# Side chains at the interface of a minibinder and SdhE

The target was the FAD assembly factor SdhE from Pseudomonadota, a small protein that helps attach the flavin cofactor to succinate dehydrogenase.

Target sequence: MDHARLKRLRIRAWRRGFREMDLILGPFADQHAQDLDDAELAAFEALLTADDQDVYGWIIGREPPAPEHDTSLLKKLQAFDPSQGPARGA

Starting sequence of the 88-residue minibinder: SKYGEELIVRVRLDGEAVTIPLSLAGRRVAITFTASELQEILNILSKAEVADLLRHAALNKMHEEGVRVDVEVSVDGNIYTIIVREIR

Structure prediction before any mutation:
Amino acid sequence: MDHARLKRLRIRAWRRGFREMDLILGPFADQHAQDLDDAELAAFEALLTADDQDVYGWIIGREPPAPEHDTSLLKKLQAFDPSQGPARGA
Amino acid sequence: SKYGEELIVRVRLDGEAVTIPLSLAGRRVAITFTASELQEILNILSKAEVADLLRHAALNKMHEEGVRVDVEVSVDGNIYTIIVREIR
Repeated sequence: MDHARLKRLRIRAWRRGFREMDLILGPFADQHAQDLDDAELAAFEALLTADDQDVYGWIIGREPPAPEHDTSLLKKLQAFDPSQGPARGA
Repeated sequence: SKYGEELIVRVRLDGEAVTIPLSLAGRRVAITFTASELQEILNILSKAEVADLLRHAALNKMHEEGVRVDVEVSVDGNIYTIIVREIR
């Protein structure tokens, strides 16, 4: 378990500056990142560098994902229900 | 050109609290960090990761104001240069 890697992931996930994304990626990282395998962690890290408007559209099913982001990680994000985790304040 | 206004902001990130004002296309937004937030970020994230975090924050804050932009962030030492270009 790479605790430093998980901590970097959580900081990046919570600080998008895009409220809807913060409230999906942040809680997902807090609840599930420790259970991701190395390939899924790498996919999450790559997803965090993509344009957040694109990522949001992929997560909510508005657009098909770019092939390089069509991963088991993205499927987990698409299935994630953020109402089960702590909400970040406004 | 496809670009309207351009903003260039240079900021030193060294663990002190900071407000990075972004004024473009008649909109004013800011990226803010408390000292404790910034100290954690700088201790844990690489410079490239911090630059990417700033890029997303600037892009997303301008989008929230209805301004389409391109954003580039570069780093030299502990000084980050944020370039924001309005897309017409």

The site on the target was rich in positive charge. A helix presented K7, R8 and R12 around the hydrophobic I11, and the following loop carried R15, R16, G17 and F18. Beside them lay a patch formed by L48, T49, A50, D52 and Q53.

In the starting design, binder helix 1 and the loop after it lay against the target's basic helix, while binder helix 2 ran past the target loop to the adjoining patch. All structures and effects on binding described here were computed by a predictive model, and none was measured. Each mutant was made from the running best, initially the starting design, and compared with it.

## The target's basic helix and loop

Swapping in E37T was predicted to leave a far weaker binder. In binder helix 1, E37 had formed a salt bridge with target R15. The threonine mutant could not be placed reliably on the target, so its contacts were unknown. Threonine is short and branched next to the backbone, and it may have both fallen short of R15 and strained the helix. The edit was not kept.

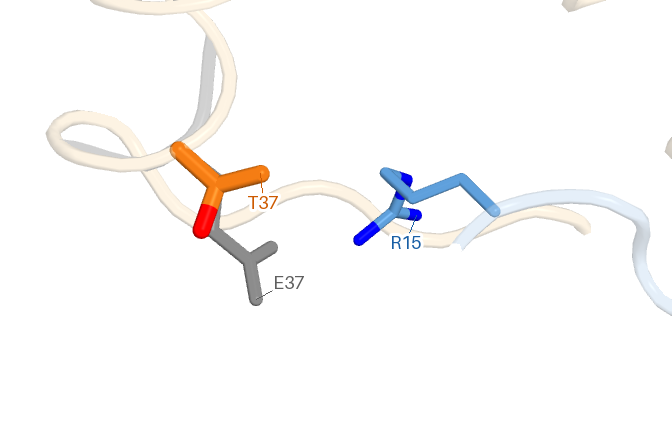
E37T laid onto the earlier design's pose beside target R15, with the old side chain in gray, the new one in orange and the target residue in blue. Dashes in these pictures mark polar contacts in a single prediction; only those that persist from model to model count as bonds in the text.

For L45D, the computed effect on binding was strongly unfavorable. Binder L45, in the loop after helix 1, had nestled against target R8, I11 and R12, and with aspartate there the model found no convincing arrangement of the complex. An acid might seem suited to two arginines, but their hydrocarbon stems and I11 probably formed a greasy surface that fitted leucine. The starting design remained the running best.

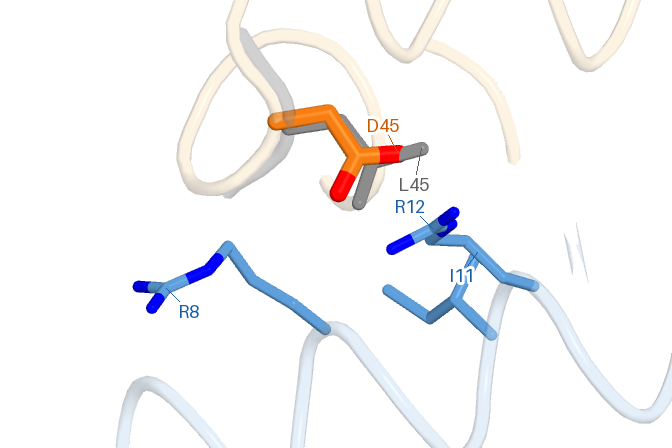
L45D laid onto the earlier design's pose, with target R8, I11 and R12.

The A57Q mutant was predicted to bind the target far better. In binder helix 2, A57 had only grazed target R16, whereas glutamine lay against R16 and hydrogen-bonded to the backbone of target R15. The longer side chain apparently reached a part of the loop that alanine had left unused. The gain came even though binder F33 lost its contact with R15 and binder E64 came near the like-charged target E20. A57Q was carried forward.

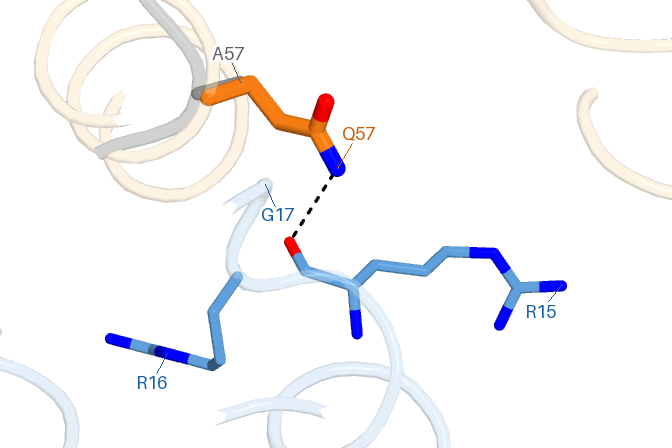
A57Q with target R15, R16 and G17.

## Along the binder's helices and their connecting loop

The modelled effect of E40K on binding, judged against the running best, was a reduction. E40 in binder helix 1 had rested on target I11, and lysine did the same. The mutant also gained contacts with target R15 through the backbone of binder T32 and through F33, so lost packing did not explain the result. More likely, replacing a negative charge with a positive one was costly beside so basic a surface. E40 was retained.

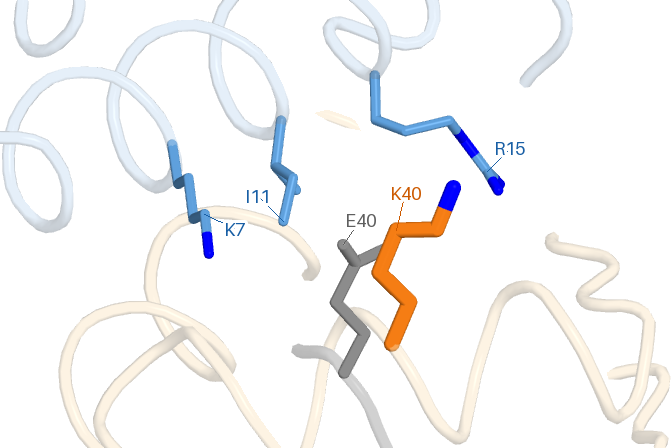
E40K with target K7, I11 and R15.

When D52G was applied to the binder, predicted binding went down. Binder D52 in helix 2 had made only glancing contact with target L48 and T49, and glycine made no lasting contact at all. So small a loss suggested an indirect cause: glycine may have loosened the helix, or the aspartate's charge may have helped at a distance. The edit was set aside.

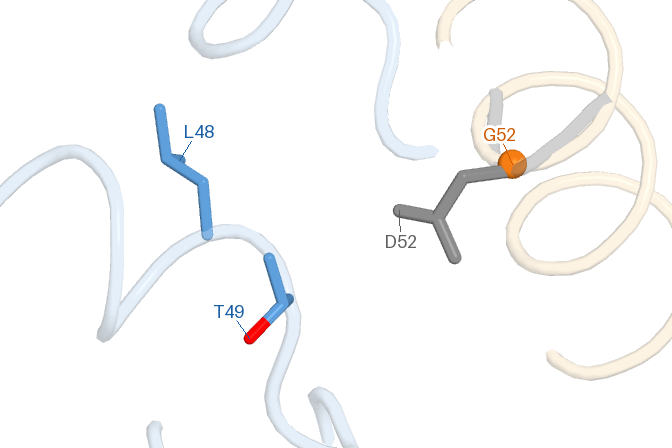
Binder edit D52G with target L48 and T49.

The expected affinity conferred by E40R trailed that of the running best. Where glutamate had packed against target I11, arginine merely brushed it. Binder T32, F33 and Q57 gained contacts with target R15, but these did not compensate. Both basic replacements at this helix 1 position had now lost ground, which supported charge repulsion as the shared cause, and E40 again stayed.

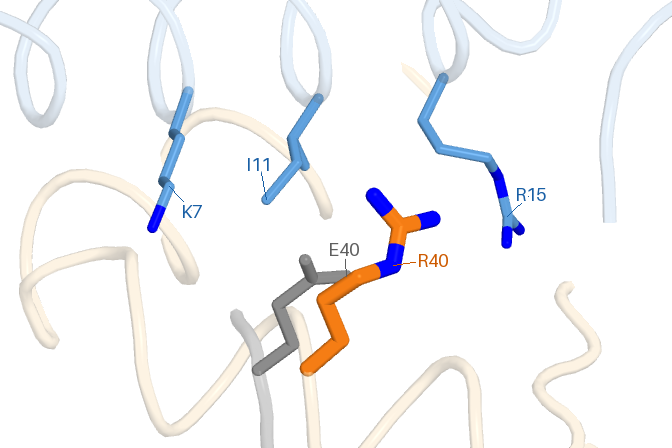
E40R with target K7, I11 and R15.

Swapping in Q57Y was predicted to leave an about equally good binder. Tyrosine gave up glutamine's hydrogen bond to the backbone of target R15 but spread across R15, R16 and G17. In addition, binder E37 packed against R15, and binder E64 no longer sat close to target E20. Broader packing seemed able to stand in for the hydrogen bond, but with no clear advantage the running best kept Q57.

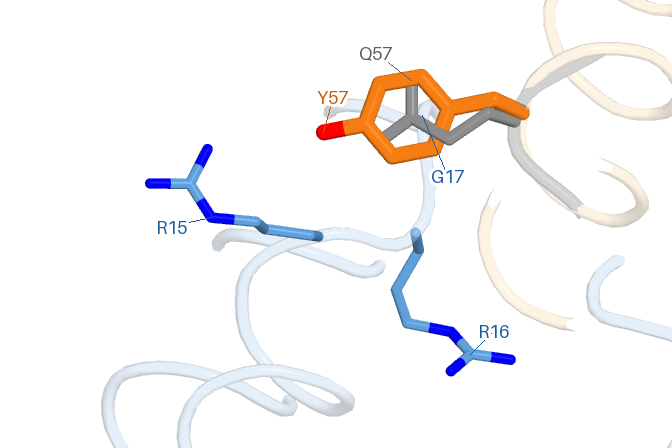
Q57Y with target R15, R16 and G17.

For L45Y, the modelled effect on binding was highly unfavorable. Leucine in this binder loop had fitted against target R8, I11 and R12, whereas the tyrosine mutant yielded no trustworthy bound structure. Tyrosine offers ample nonpolar surface, but its long, flat ring may have been the wrong shape for the space. Taken with the aspartate result, this suggested that both size and hydrophobicity mattered. L45 was kept.

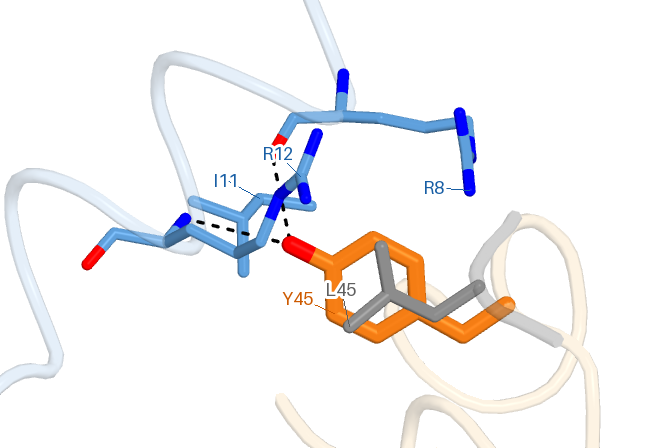
L45Y with target R8, I11 and R12.

The D52V mutant was computed to bind the target far worse. Like glycine, valine lost the faint contact of binder D52 with target L48 and T49 and formed nothing stable in its place. The contacts alone could not account for so large a drop. Both replacements removed a negative charge, and the branched valine may also have sat awkwardly in helix 2. The running best was unchanged.

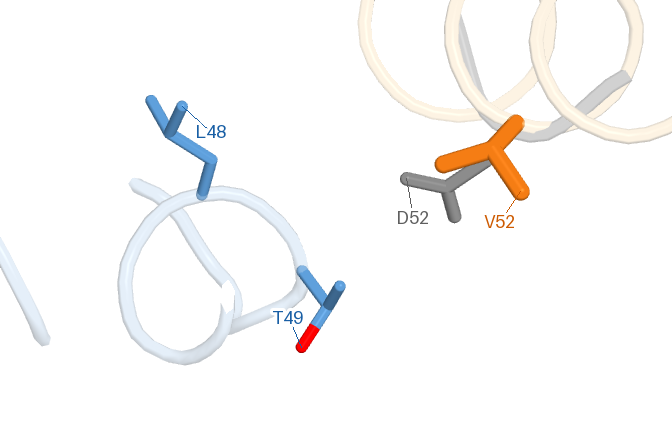
Binder edit D52V with target L48 and T49.

The predicted effect of E37L on binding, judged against the running best, was roughly neutral. The salt bridge from binder helix 1 to target R15 gave way to packing against the same arginine, so a charge was evidently dispensable here. Leucine has more reach than threonine and suits a helix better, which could explain their different outcomes, although threonine had been tested before A57Q was present. E37 stayed.

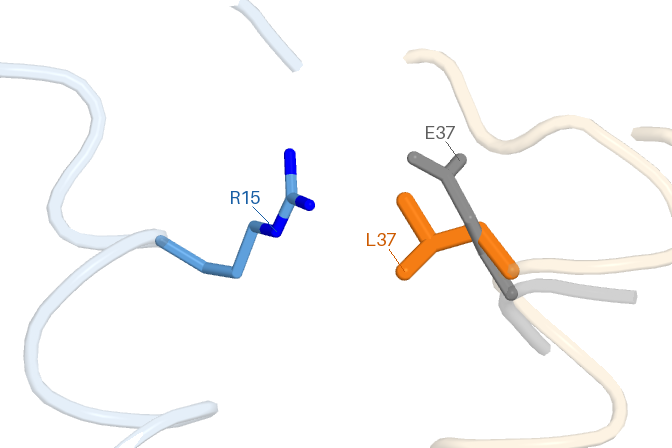
E37L with target R15.

When Q57E was applied to the binder, computed binding fell. Glutamate formed a salt bridge with target R15 and touched G17, but it lost the hydrogen bond to the R15 backbone and the packing against target R16. Unlike glutamine's amide, a carboxylate cannot donate a hydrogen bond. Glutamine and tyrosine had both lain against R16, so a close fit to the loop probably mattered more at this position than an added ion pair. Q57 was retained.

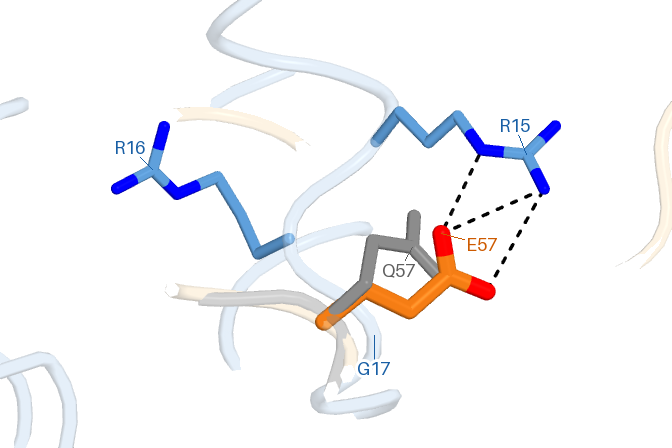
Q57E with target R15, R16 and G17.

The predicted affinity conferred by I44L about equaled that of the running best. I44 in binder helix 1 had contacted target K7, R8 and I11, and leucine kept K7 and I11 while letting go of R8. The position appeared to tolerate a differently branched side chain of the same size. The edit was not carried forward.

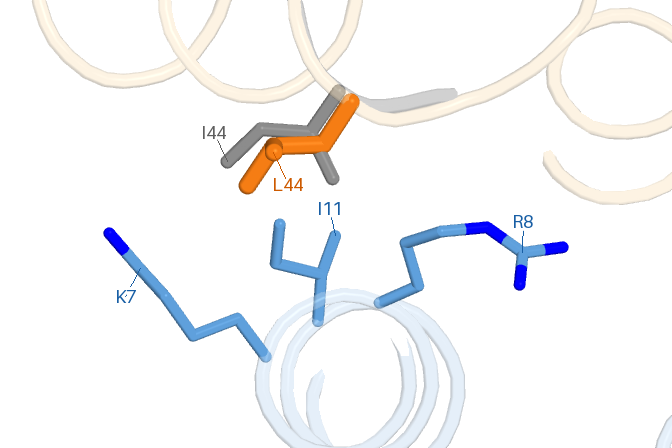
I44L with target K7, R8 and I11.

Swapping in H56E was expected to leave a much weaker binder. From binder helix 2, H56 had hydrogen-bonded to target R16 and the backbone of A50 while packing against R16 and T49. Glutamate replaced all this with a salt bridge to R16. Elsewhere, binder L45 lost touch with target R12, and binder T32 and F33 gained contacts with target R15. Histidine had probably tied the target loop to the adjoining patch in a way that charge alone could not, and it was kept.

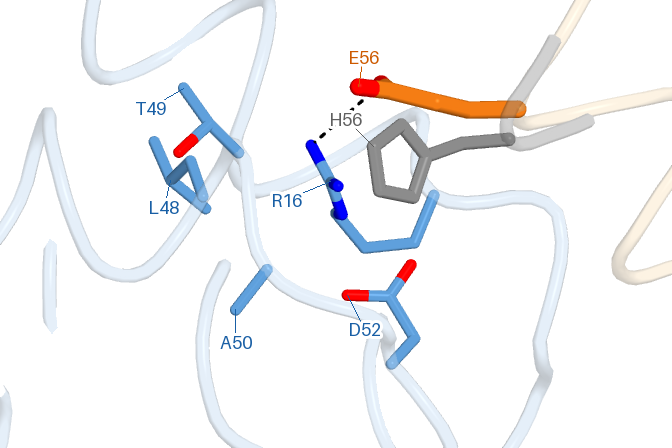
H56E with target R16, L48, T49, A50 and D52.

## Strand 4 and the binder residues facing target I11

For V69T, the computed effect on binding was favorable. Position 69 lay in binder strand 4, where neither valine nor threonine made persistent contact with the target, so the contacts offered no explanation. Threonine has much the same shape as valine and also suits a strand, and its hydroxyl may have acted through the binder's own fold. V69T joined A57Q in the running best.

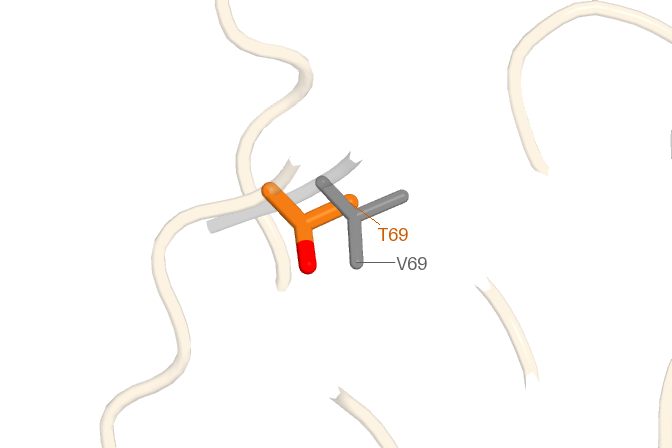
V69T, with no target residue close enough to be drawn.

The L45Y mutant, now made on the A57Q/V69T background, was predicted to bind far worse. Once again, leucine's packing against target R8, I11 and R12 gave way to a complex that could not be modelled with confidence. The edit in strand 4 had apparently done nothing to accommodate an aromatic ring in this binder loop, and L45 stayed.

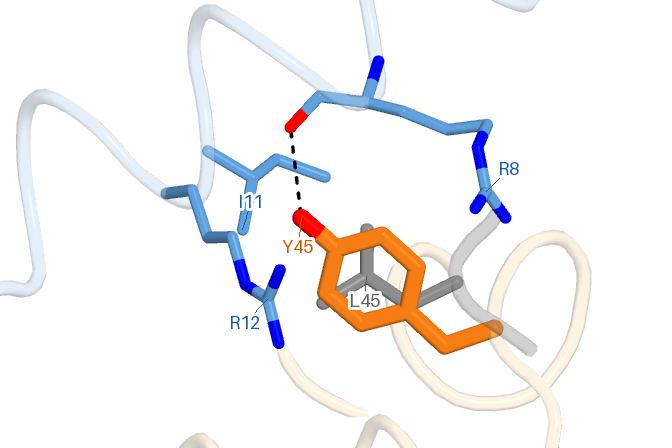
L45Y alongside target R8, I11 and R12.

The modelled effect of I44T on binding, judged against the running best, was an improvement. Threonine in binder helix 1 preserved isoleucine's contacts with target K7, R8 and I11, and binder E40 gained packing against K7. A smaller, partly polar side chain may have suited the charged neighbors of I11 while leaving room for E40 to approach the lysine. The edit was kept.

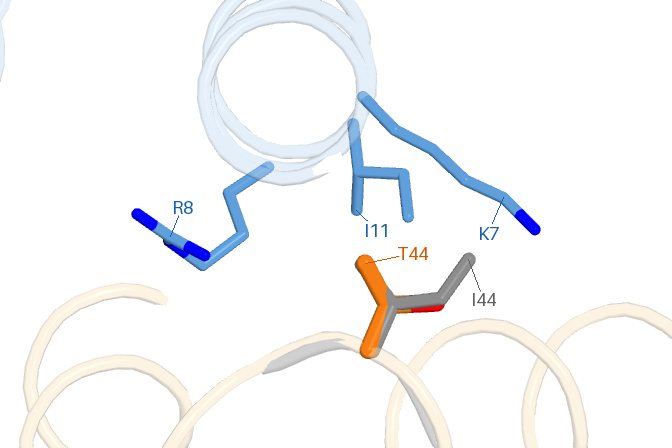
I44T with target K7, R8 and I11.

## The interface as a whole

The best design overall was I44T/A57Q/V69T. It was predicted to bind far better than the starting design, and its interface was modelled with confidence.

Final sequence: SKYGEELIVRVRLDGEAVTIPLSLAGRRVAITFTASELQEILNTLSKAEVADLLRHQALNKMHEEGVRTDVEVSVDGNIYTIIVREIR

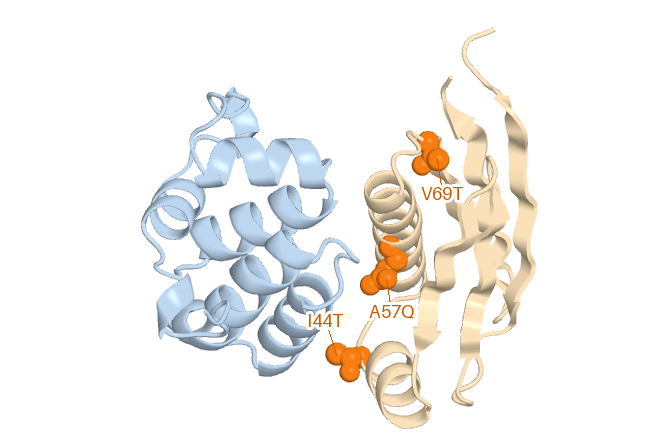
The whole final complex, with the target in pale blue, the binder in pale orange and the side chains changed by I44T/A57Q/V69T as orange spheres.

Against the target's basic helix, the predictions favored compact packing bordered by acidic residues. Binder L45 covered target R8, I11 and R12, and neither aspartate nor tyrosine could replace it. Position 44 accepted isoleucine or leucine but did best with threonine, and position 40 preferred glutamate to either basic residue tried. Binder E49, which was never varied, formed salt bridges with target R8 and R12.

At the target loop, the predictions favored side chains that combined reach with a close fit. Binder H56 linked target R16 to the backbone of L48 and A50, while Q57 hydrogen-bonded to the backbone of target R15, with tyrosine a comparable alternative. Position 37 tolerated glutamate or leucine, although the E37 salt bridge was not among the final contacts. Of the untested binder residues, I41 and L53 packed against target R15, R55 bonded to the backbone of target T49, N60 joined the loop to target D52, and H63 met target Q53.

Outside the main contacts, the predictions favored aspartate at binder position 52 and threonine at 69. They argued against glycine or valine at 52, threonine at 37, a positive charge at 40, and an acid at 45, 56 or 57. Even on this arginine-rich target, a new salt bridge was not predicted to repay the loss of well-fitted packing and hydrogen bonds to the backbone.